# Side-chain changes in a minibinder against sigma-24

The target was RNA polymerase subunit sigma-24 from Chromobacteriaceae.

Target sequence: MLLDNLARLRRYARVLERNAAHADDLVQDTLESAWRNWRQWRPGSDIRPWLFGIMHNRHVDHVRRNRPPCELSGEEWTQLAVPPAHERELRLRDLDRAISRLPEEQREVLLLVVVEEMRYQDAAKTLGLAVGTVMSRLHRGRERLRQLMVEYGGAEP

Starting binder sequence: SFAGLTPDEARAEHRRLREALAAAEGEEAFRLMLDLIDFRADNPDHVPEGEPDEFELWRRRRQ

In silico complex, binder last:
């Protein structure tokens, strides 16, 4: 469905922009650019790497012009009202919160490779990175997420 | 690890993990996400079976 791709774009935009209004603006900017440049997309290919590539480039351009990069690490993220593990089971939204505590670069790779199921080469092209960099960021994201799982009272894998 | 799977086994395992994650809560959801990451690391060339992309279908109708 076209709506399924819109939902995927919104999800990626939220990885890049924490403010919902800014994320919505990014989605709109991406769609407008995609519409104007539609003929550049190769028919028959997966549209997602192309769309996400547009969004990534719009985000990078916006960050370069308007604000310094802000590194959001897990150390900056304070868990508000986190209950003891035995009183509250972890929920899917707790996983979302844990993912949001990853550095942006790790969240981006996790979304593209694991959630959106892009091939490593397509994710690398989308992000303007070497494949090895995509792989190392994914590895680091895994380790950070595993650590957060332990902090939330989960069992080690 | 998820290494050594045939393409059919990899597709089935990937689907199983995604479906399980969609239904999971708490620690299981974290564990399944870690498993999905490990699956992708062990199967870097895995290509999921495509479903028709409605945006792609809409674009083709305009050609």
């Amino acid at each position: 469905m076209l709506l399924d791709n819109l939902a995927r774009l919104r999800r990626y935009a939220r990885v890049l922009e924490r403010n919902a209004a800014h994320a919505d603006d990014l989605v709109q900017d991406t769609l407008e650019s995609a519409w104007r440049n539609w003929r550049q997309w190769r028919p028959g290919s997966d549209i997602r790497p192309w769309l996400f590539g547009i969004m990534h480039n719009r985000h990078v351009d916006h960050v370069r012009r308007n604000r310094p990069p802000c590194e959001l690490s897990g150390e900056e993220w304070t868990q508000l009202a986190v209950p003891p593990a035995h009183e509250r089971e972890l929920r899917l939204r707790d996983l979302d919160r844990a993912i949001s505590r990853l550095p942006e670069e790790q969240r981006e790779v996790l979304l593209l490779v694991v959630v959106e199921e892009m091939r490593y080469q397509d994710a690398a092209k989308t992000l303007g990175l070497a494949v090895g960099t995509v792989m190392s960021r994914l590895h680091r994201g895994r380790e950070r997420l595993r650590q957060l799982m332990v902090e939330y009272g989960g069992a080690e894998p | 690890s998820f290494a050594g799977l045939t393409p059919d086994e990899a597709r089935a395992e990937h689907r199983r993990l995604r479906e399980a994650l969609a239904a999971a809560e708490g620690e299981e959801a974290f564990r399944l996400m870690l498993d999905l990451i490990d699956f992708r690391a062990d199967n870097p060339d895995h290509v999921p079976e495509g479903e028709p992309d409605e945006f792609e279908l809409w674009r083709r109708r305009r050609q």

All structures and binding effects described here were predicted by computation, not measured.

## Trial 1. A41I

Ala41, in binder helix 2, only grazed target Tyr120. Tighter binding was computed for A41I, which became the parent. Ile41 packed against target Leu138 and His139, suggesting that the larger nonpolar side chain filled space beyond the reach of a methyl group.

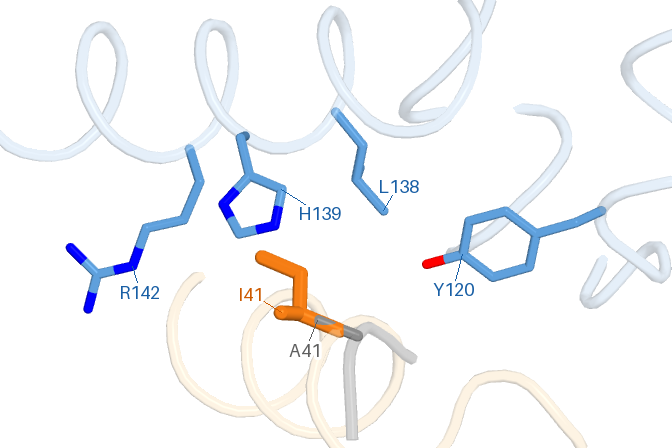
A41I near target Tyr120, Leu138, His139 and Arg142, with the old side chain gray, the new one orange and target residues blue. In every panel, a dashed line is a polar contact in that particular model; some don't hold up in repeat predictions, and the text doesn't count them.

## Trial 2. E54Y

Glu54, in binder helix 3, had no persistent target contact in the parent. In prediction, the E54Y mutant looked like an improvement, and it was carried forward. Tyr54 hydrogen-bonded to the target's Val114 backbone and lay against Glu117. Binder Asp53 gained a salt bridge to target Arg11, and binder Phe55 met target Arg11 and Val115, so the tyrosine may have helped seat this whole segment.

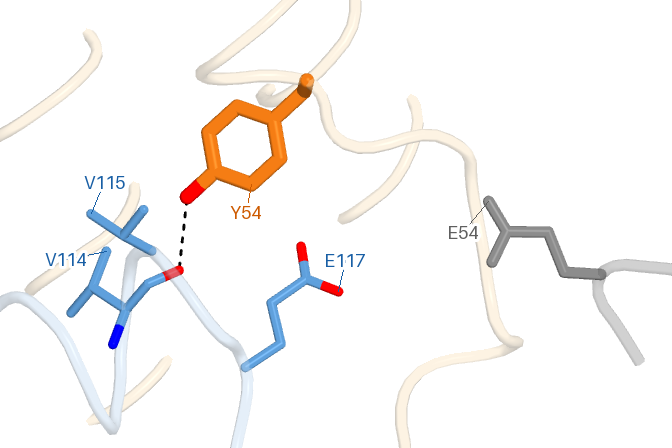
E54Y near target Val114, Val115 and Glu117, with the old binder overlaid on the new pose.

## Trial 3. V47E

Val47, in a binder loop, rested against target Arg119. With V47E, the binder was predicted to bind about as well as before, and the parent was retained. Glu47 formed a salt bridge with that arginine, a gain perhaps offset by losses elsewhere, including the hydrogen bond from binder Tyr54.

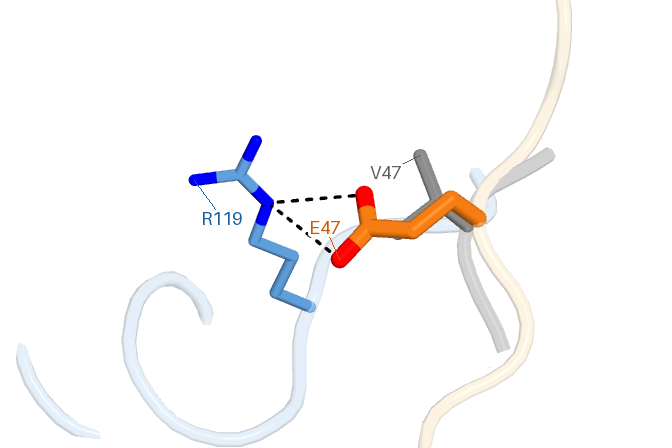
V47E beside target Arg119.

## Trial 4. R18Y

Arg18, in binder helix 1, packed against target Glu117 and formed a salt bridge with it. The predicted consequence of R18Y was that binding worsened, and the change was dropped. Tyr18 hydrogen-bonded to the target's Val114 backbone while binder Tyr54 ceased to do so. The ion pair was apparently lost for little in return.

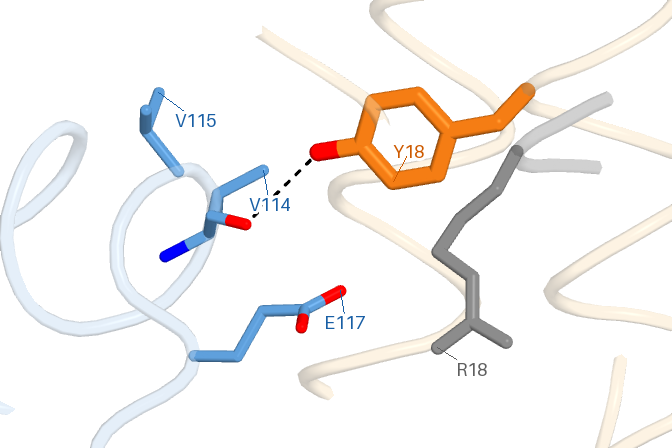
R18Y near target Val114, Val115 and Glu117.

## Trial 5. T6S

Thr6, in a binder loop, made no lasting contact with the target. Essentially unaltered binding was computed for T6S, and the parent stood. Ser6 also stayed off the interface, which probably explained the tolerance.

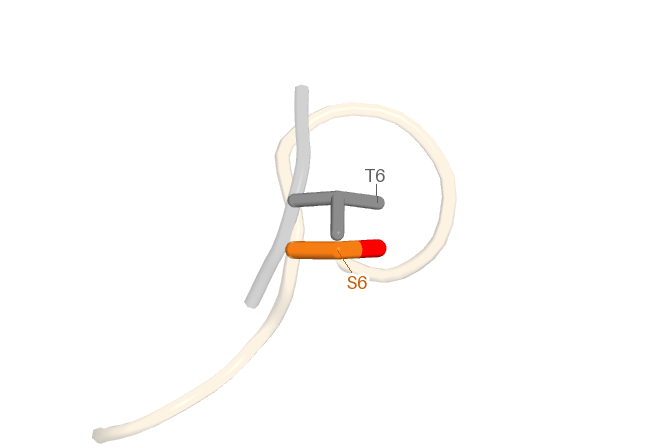
T6S, with no target residue near enough to be drawn.

## Trial 6. I37P

Ile37, in binder helix 2, nestled among target Leu110, Val114, Leu138 and Arg142. The I37P mutant looked like a large step backward in prediction and was discarded. No reliable bound arrangement emerged. Proline lacks a backbone amide hydrogen and may have disturbed the helix as well as the nonpolar packing.

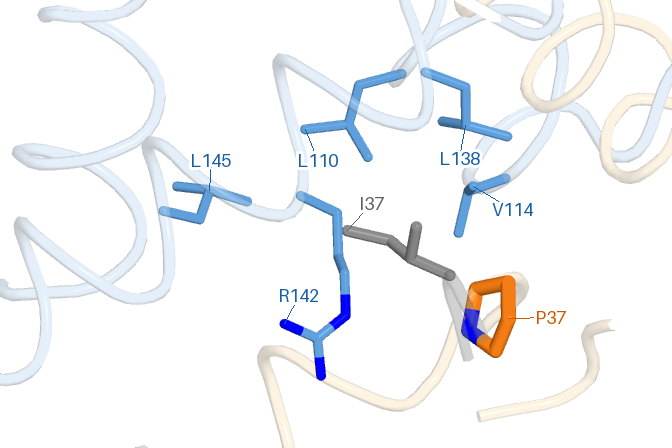
I37P overlaid on the parent's pose, near target Leu110, Val114, Leu138 and Arg142.

## Trial 7. I37R

Binder Ile37, in the same largely nonpolar pocket, was next changed to arginine. With I37R, predicted binding ended up far worse, and the parent was kept. This variant could not be placed on the target with confidence, plausibly because burying a long, charged side chain near target Arg142 was costly.

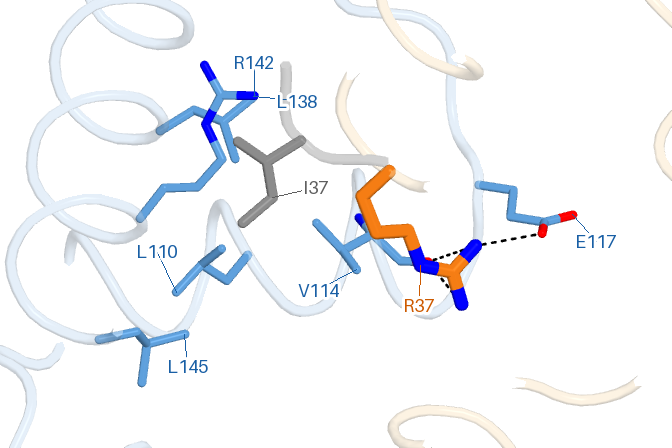
I37R near target Leu110, Val114, Glu117, Leu138 and Arg142.

## Trial 8. I37W

Tryptophan replaced binder Ile37 against target Leu110, Val114, Leu138 and Arg142. The computed consequence was that binding worsened greatly, and I37W was rejected. Trp37 kept those partners, reached target Gly141 and Leu145, and hydrogen-bonded to the Leu138 backbone. However, the pose shifted, and binder His14, Leu34 and Tyr54 lost contacts, suggesting that the ring was too bulky for the pocket.

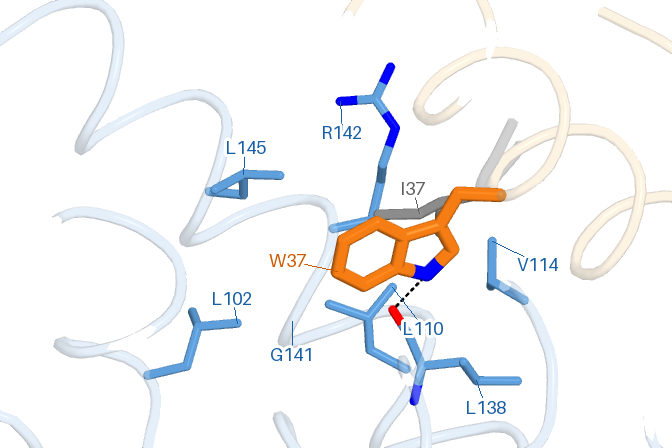
I37W among target Leu110, Val114, Leu138, Gly141, Arg142 and Leu145.

## Trial 9. L21F

Leu21, in binder helix 1, had no stable partner on the target. Much tighter binding was computed for L21F, which became the parent. Phe21 reached target Leu95, probably extending the nonpolar cover provided by binder Phe30 and Met33. Other contacts rearranged and may have contributed: binder His14 gained a hydrogen bond to target Glu117, and binder Arg62 a salt bridge to target Asp96.

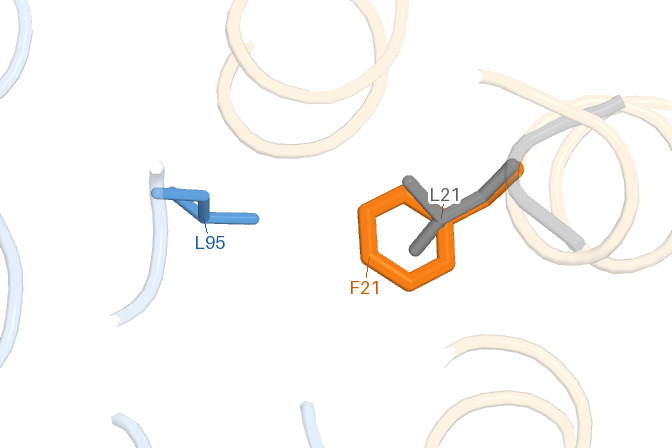
L21F beside target Leu95.

## Trial 10. H14N

His14, in binder helix 1, hydrogen-bonded to target Glu117. As modelled, the H14N mutant looked like a step backward and was not kept. Asn14 preserved that bond, but binder Gly50 and Tyr54 lost their contacts with the target. The cost therefore seemed to arise indirectly.

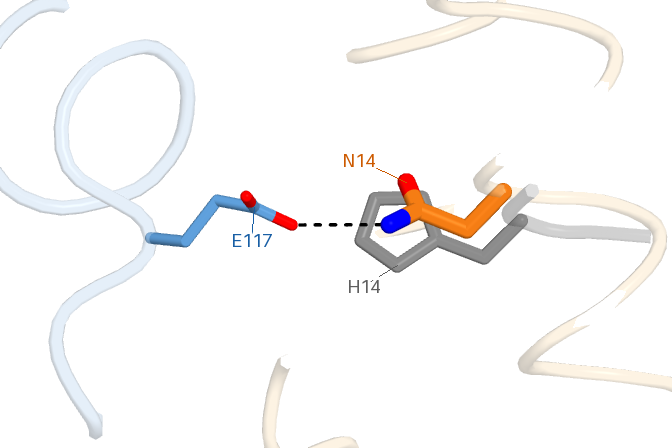
H14N beside target Glu117.

## Trial 11. D53E

Asp53, in the binder loop before helix 3, formed salt bridges with target Arg8 and Arg11. With D53E, the binder was predicted to bind far worse, and the parent remained. Glu53 held no steady target contact despite its identical charge. The extra methylene group probably moved the carboxylate out of register with both arginines.

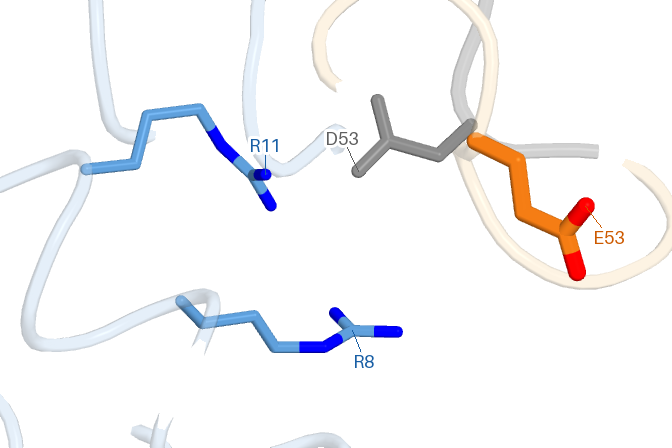
D53E near target Arg8 and Arg11.

## Trial 12. G50H

Gly50, in the same binder loop, hydrogen-bonded through its backbone to target Glu117. The predicted consequence of G50H was that binding held, and the parent was unchanged. His50 instead made a backbone hydrogen bond to target Arg8 and leaned on target Arg48, apparently an even exchange.

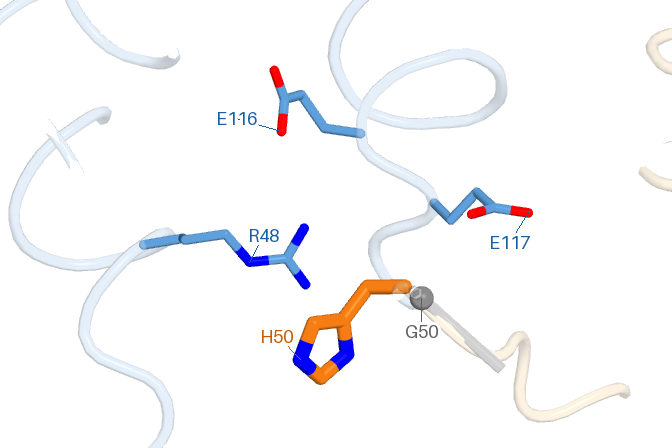
G50H near target Arg48, Glu116 and Glu117.

## Trial 13. E27Q

Glu27, in binder helix 2, only brushed target Arg93, Gly154 and Ala155. Binding similar to the parent's was computed for E27Q, which was not adopted. Gln27 touched target Gly153, and the charge at this peripheral position seemed to matter little.

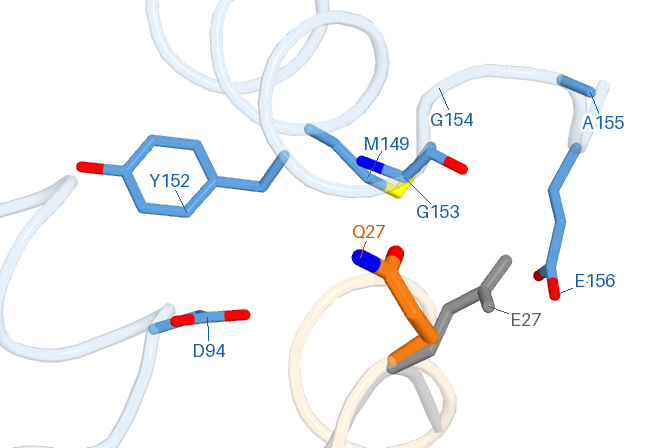
E27Q near target Asp94, Gly153, Gly154 and Ala155.

## Trial 14. P44V

Pro44, in the binder loop after helix 2, lay against target Tyr120. The P44V mutant looked neutral in prediction, so the parent stayed. Val44 met the same tyrosine, suggesting that either small nonpolar side chain could serve.

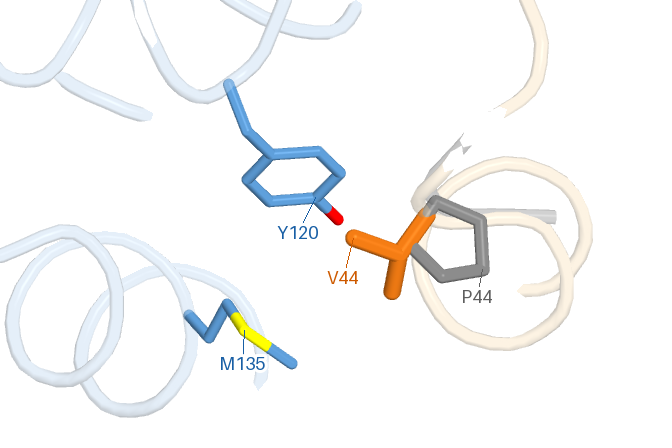
P44V near target Tyr120 and Met135.

## Trial 15. A29Q

Ala29, in binder helix 2, made marginal contact with target Leu95. With A29Q, modelled binding ended up worse, and the change was set aside. Gln29 likewise only skimmed that leucine, while binder His14 and Tyr54 lost their target contacts. Nothing in the local contacts explained those losses.

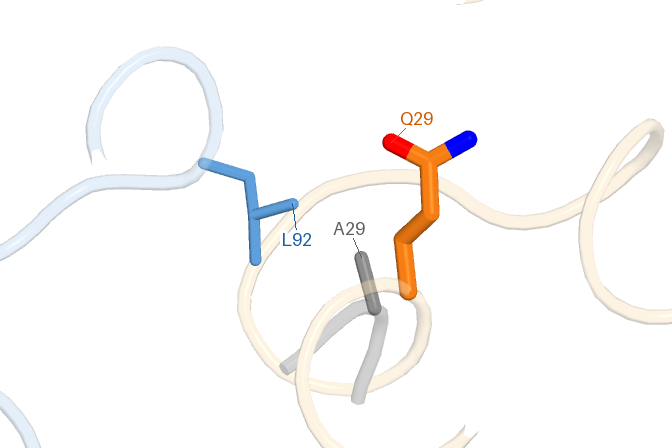
A29Q near target Leu92.

## Trial 16. V47Y

Binder Val47, the loop residue resting on target Arg119, was changed to tyrosine. The computed consequence was that binding worsened, and V47Y was dropped. Tyr47 packed against target Met118 and Arg119 and hydrogen-bonded to the Tyr120 backbone, but binder Gly50 lost its bond to target Glu117. The ring may have displaced a loop that accommodated valine or glutamate.

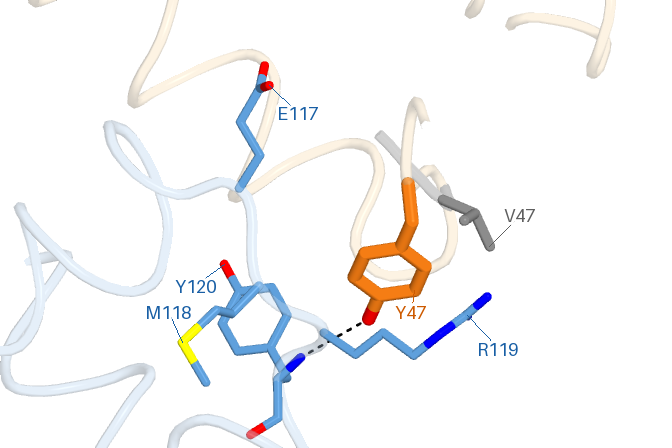
V47Y near target Glu117, Met118, Arg119 and Tyr120.

## Trial 17. R62H

Arg62, in binder helix 3, formed salt bridges with target Asp94 and Asp96. Little difference in binding was computed for R62H, and the parent was retained. His62 packed against target Leu92 instead. Either this compensated, or ion pairs so near the binder's terminus contributed little.

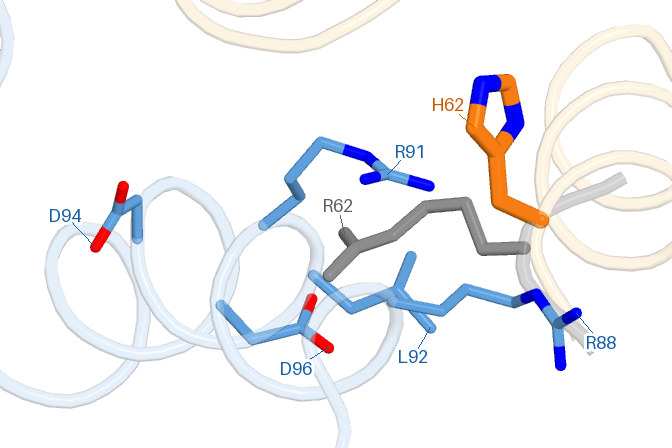
R62H near target Leu92, Asp94 and Asp96.

## Trial 18. F55S

Phe55, in binder helix 3, sat against target Val115. In prediction, the F55S mutant looked like a major setback and was discarded. Ser55 had no lasting target contact, the pose moved, and binder Asp53 lost its salt bridge to target Arg8. The aromatic ring had probably helped anchor this region.

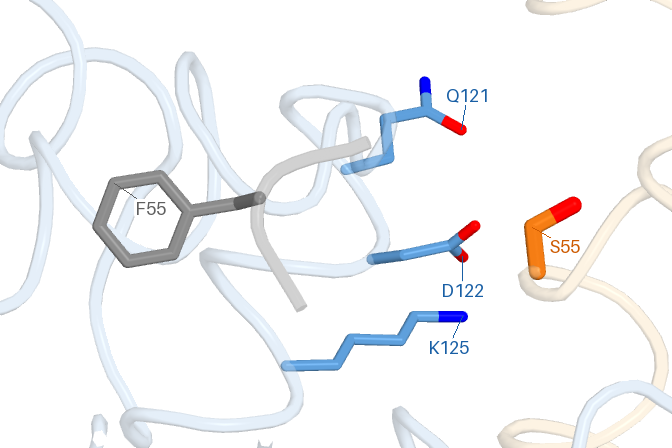
F55S with target Gln121, Asp122 and Lys125, the old binder overlaid on the new pose.

## Trial 19. I41V

Ile41, in binder helix 2, contacted target Leu138 and His139. With I41V, the binder was expected to bind about as well as before, and isoleucine was kept. Val41 retained only the Leu138 contact. Since alanine had lacked it, reaching this leucine was probably what mattered most.

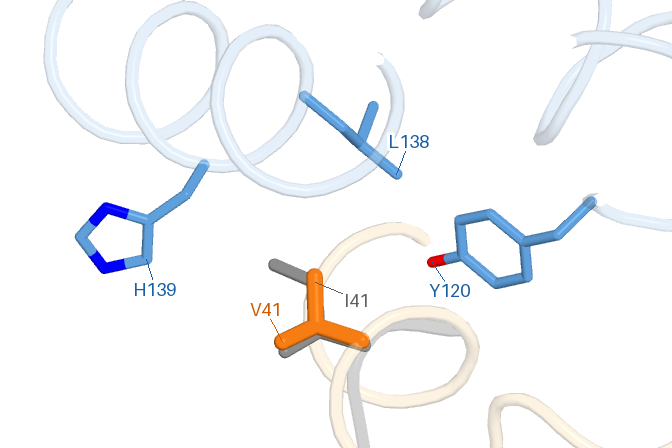
I41V near target Tyr120, Leu138 and His139.

## The best design and what the predictions favored

The best design was L21F/A41I/E54Y. It was predicted to bind far better than the starting binder, and its interface was modelled with confidence.

Final binder sequence: SFAGLTPDEARAEHRRLREAFAAAEGEEAFRLMLDLIDFRIDNPDHVPEGEPDYFELWRRRRQ

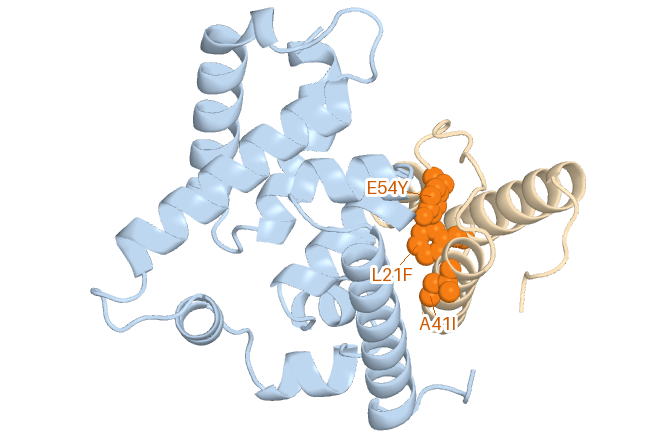
The final complex, with the target pale blue, the binder pale orange and the L21F/A41I/E54Y side chains as orange spheres.

The predictions favored a closely fitted nonpolar core along binder helix 2. Isoleucine at position 37 suited the pocket formed by target Leu110, Val114, Leu138 and Arg142, and isoleucine or valine at 41 reached target Leu138. From helix 1, phenylalanine at 21 covered target Leu95. Binder Phe30, Met33 and Leu34 added packing, and Asp38 and Arg40 added polar contacts, although none of these was varied.

Around the core, the predictions favored binder His14 and Arg18 facing target Glu117, tyrosine at 54 bonding to the target's Val114 backbone, the short carboxylate of binder Asp53 pairing with target Arg8 and Arg11, and phenylalanine at 55 against target Val115. Binder positions 6, 27, 44, 50 and 62 each tolerated the one change tried, and position 47 accepted glutamate.

The changes most strongly disfavored were proline, arginine or tryptophan at binder position 37, a longer acid at 53 and serine at 55. Asparagine at 14, glutamine at 29 and tyrosine at 18 or 47 also weakened predicted binding. Added local contacts were often a poor trade when they came at the expense of the hydrogen bonds to target Val114 and Glu117.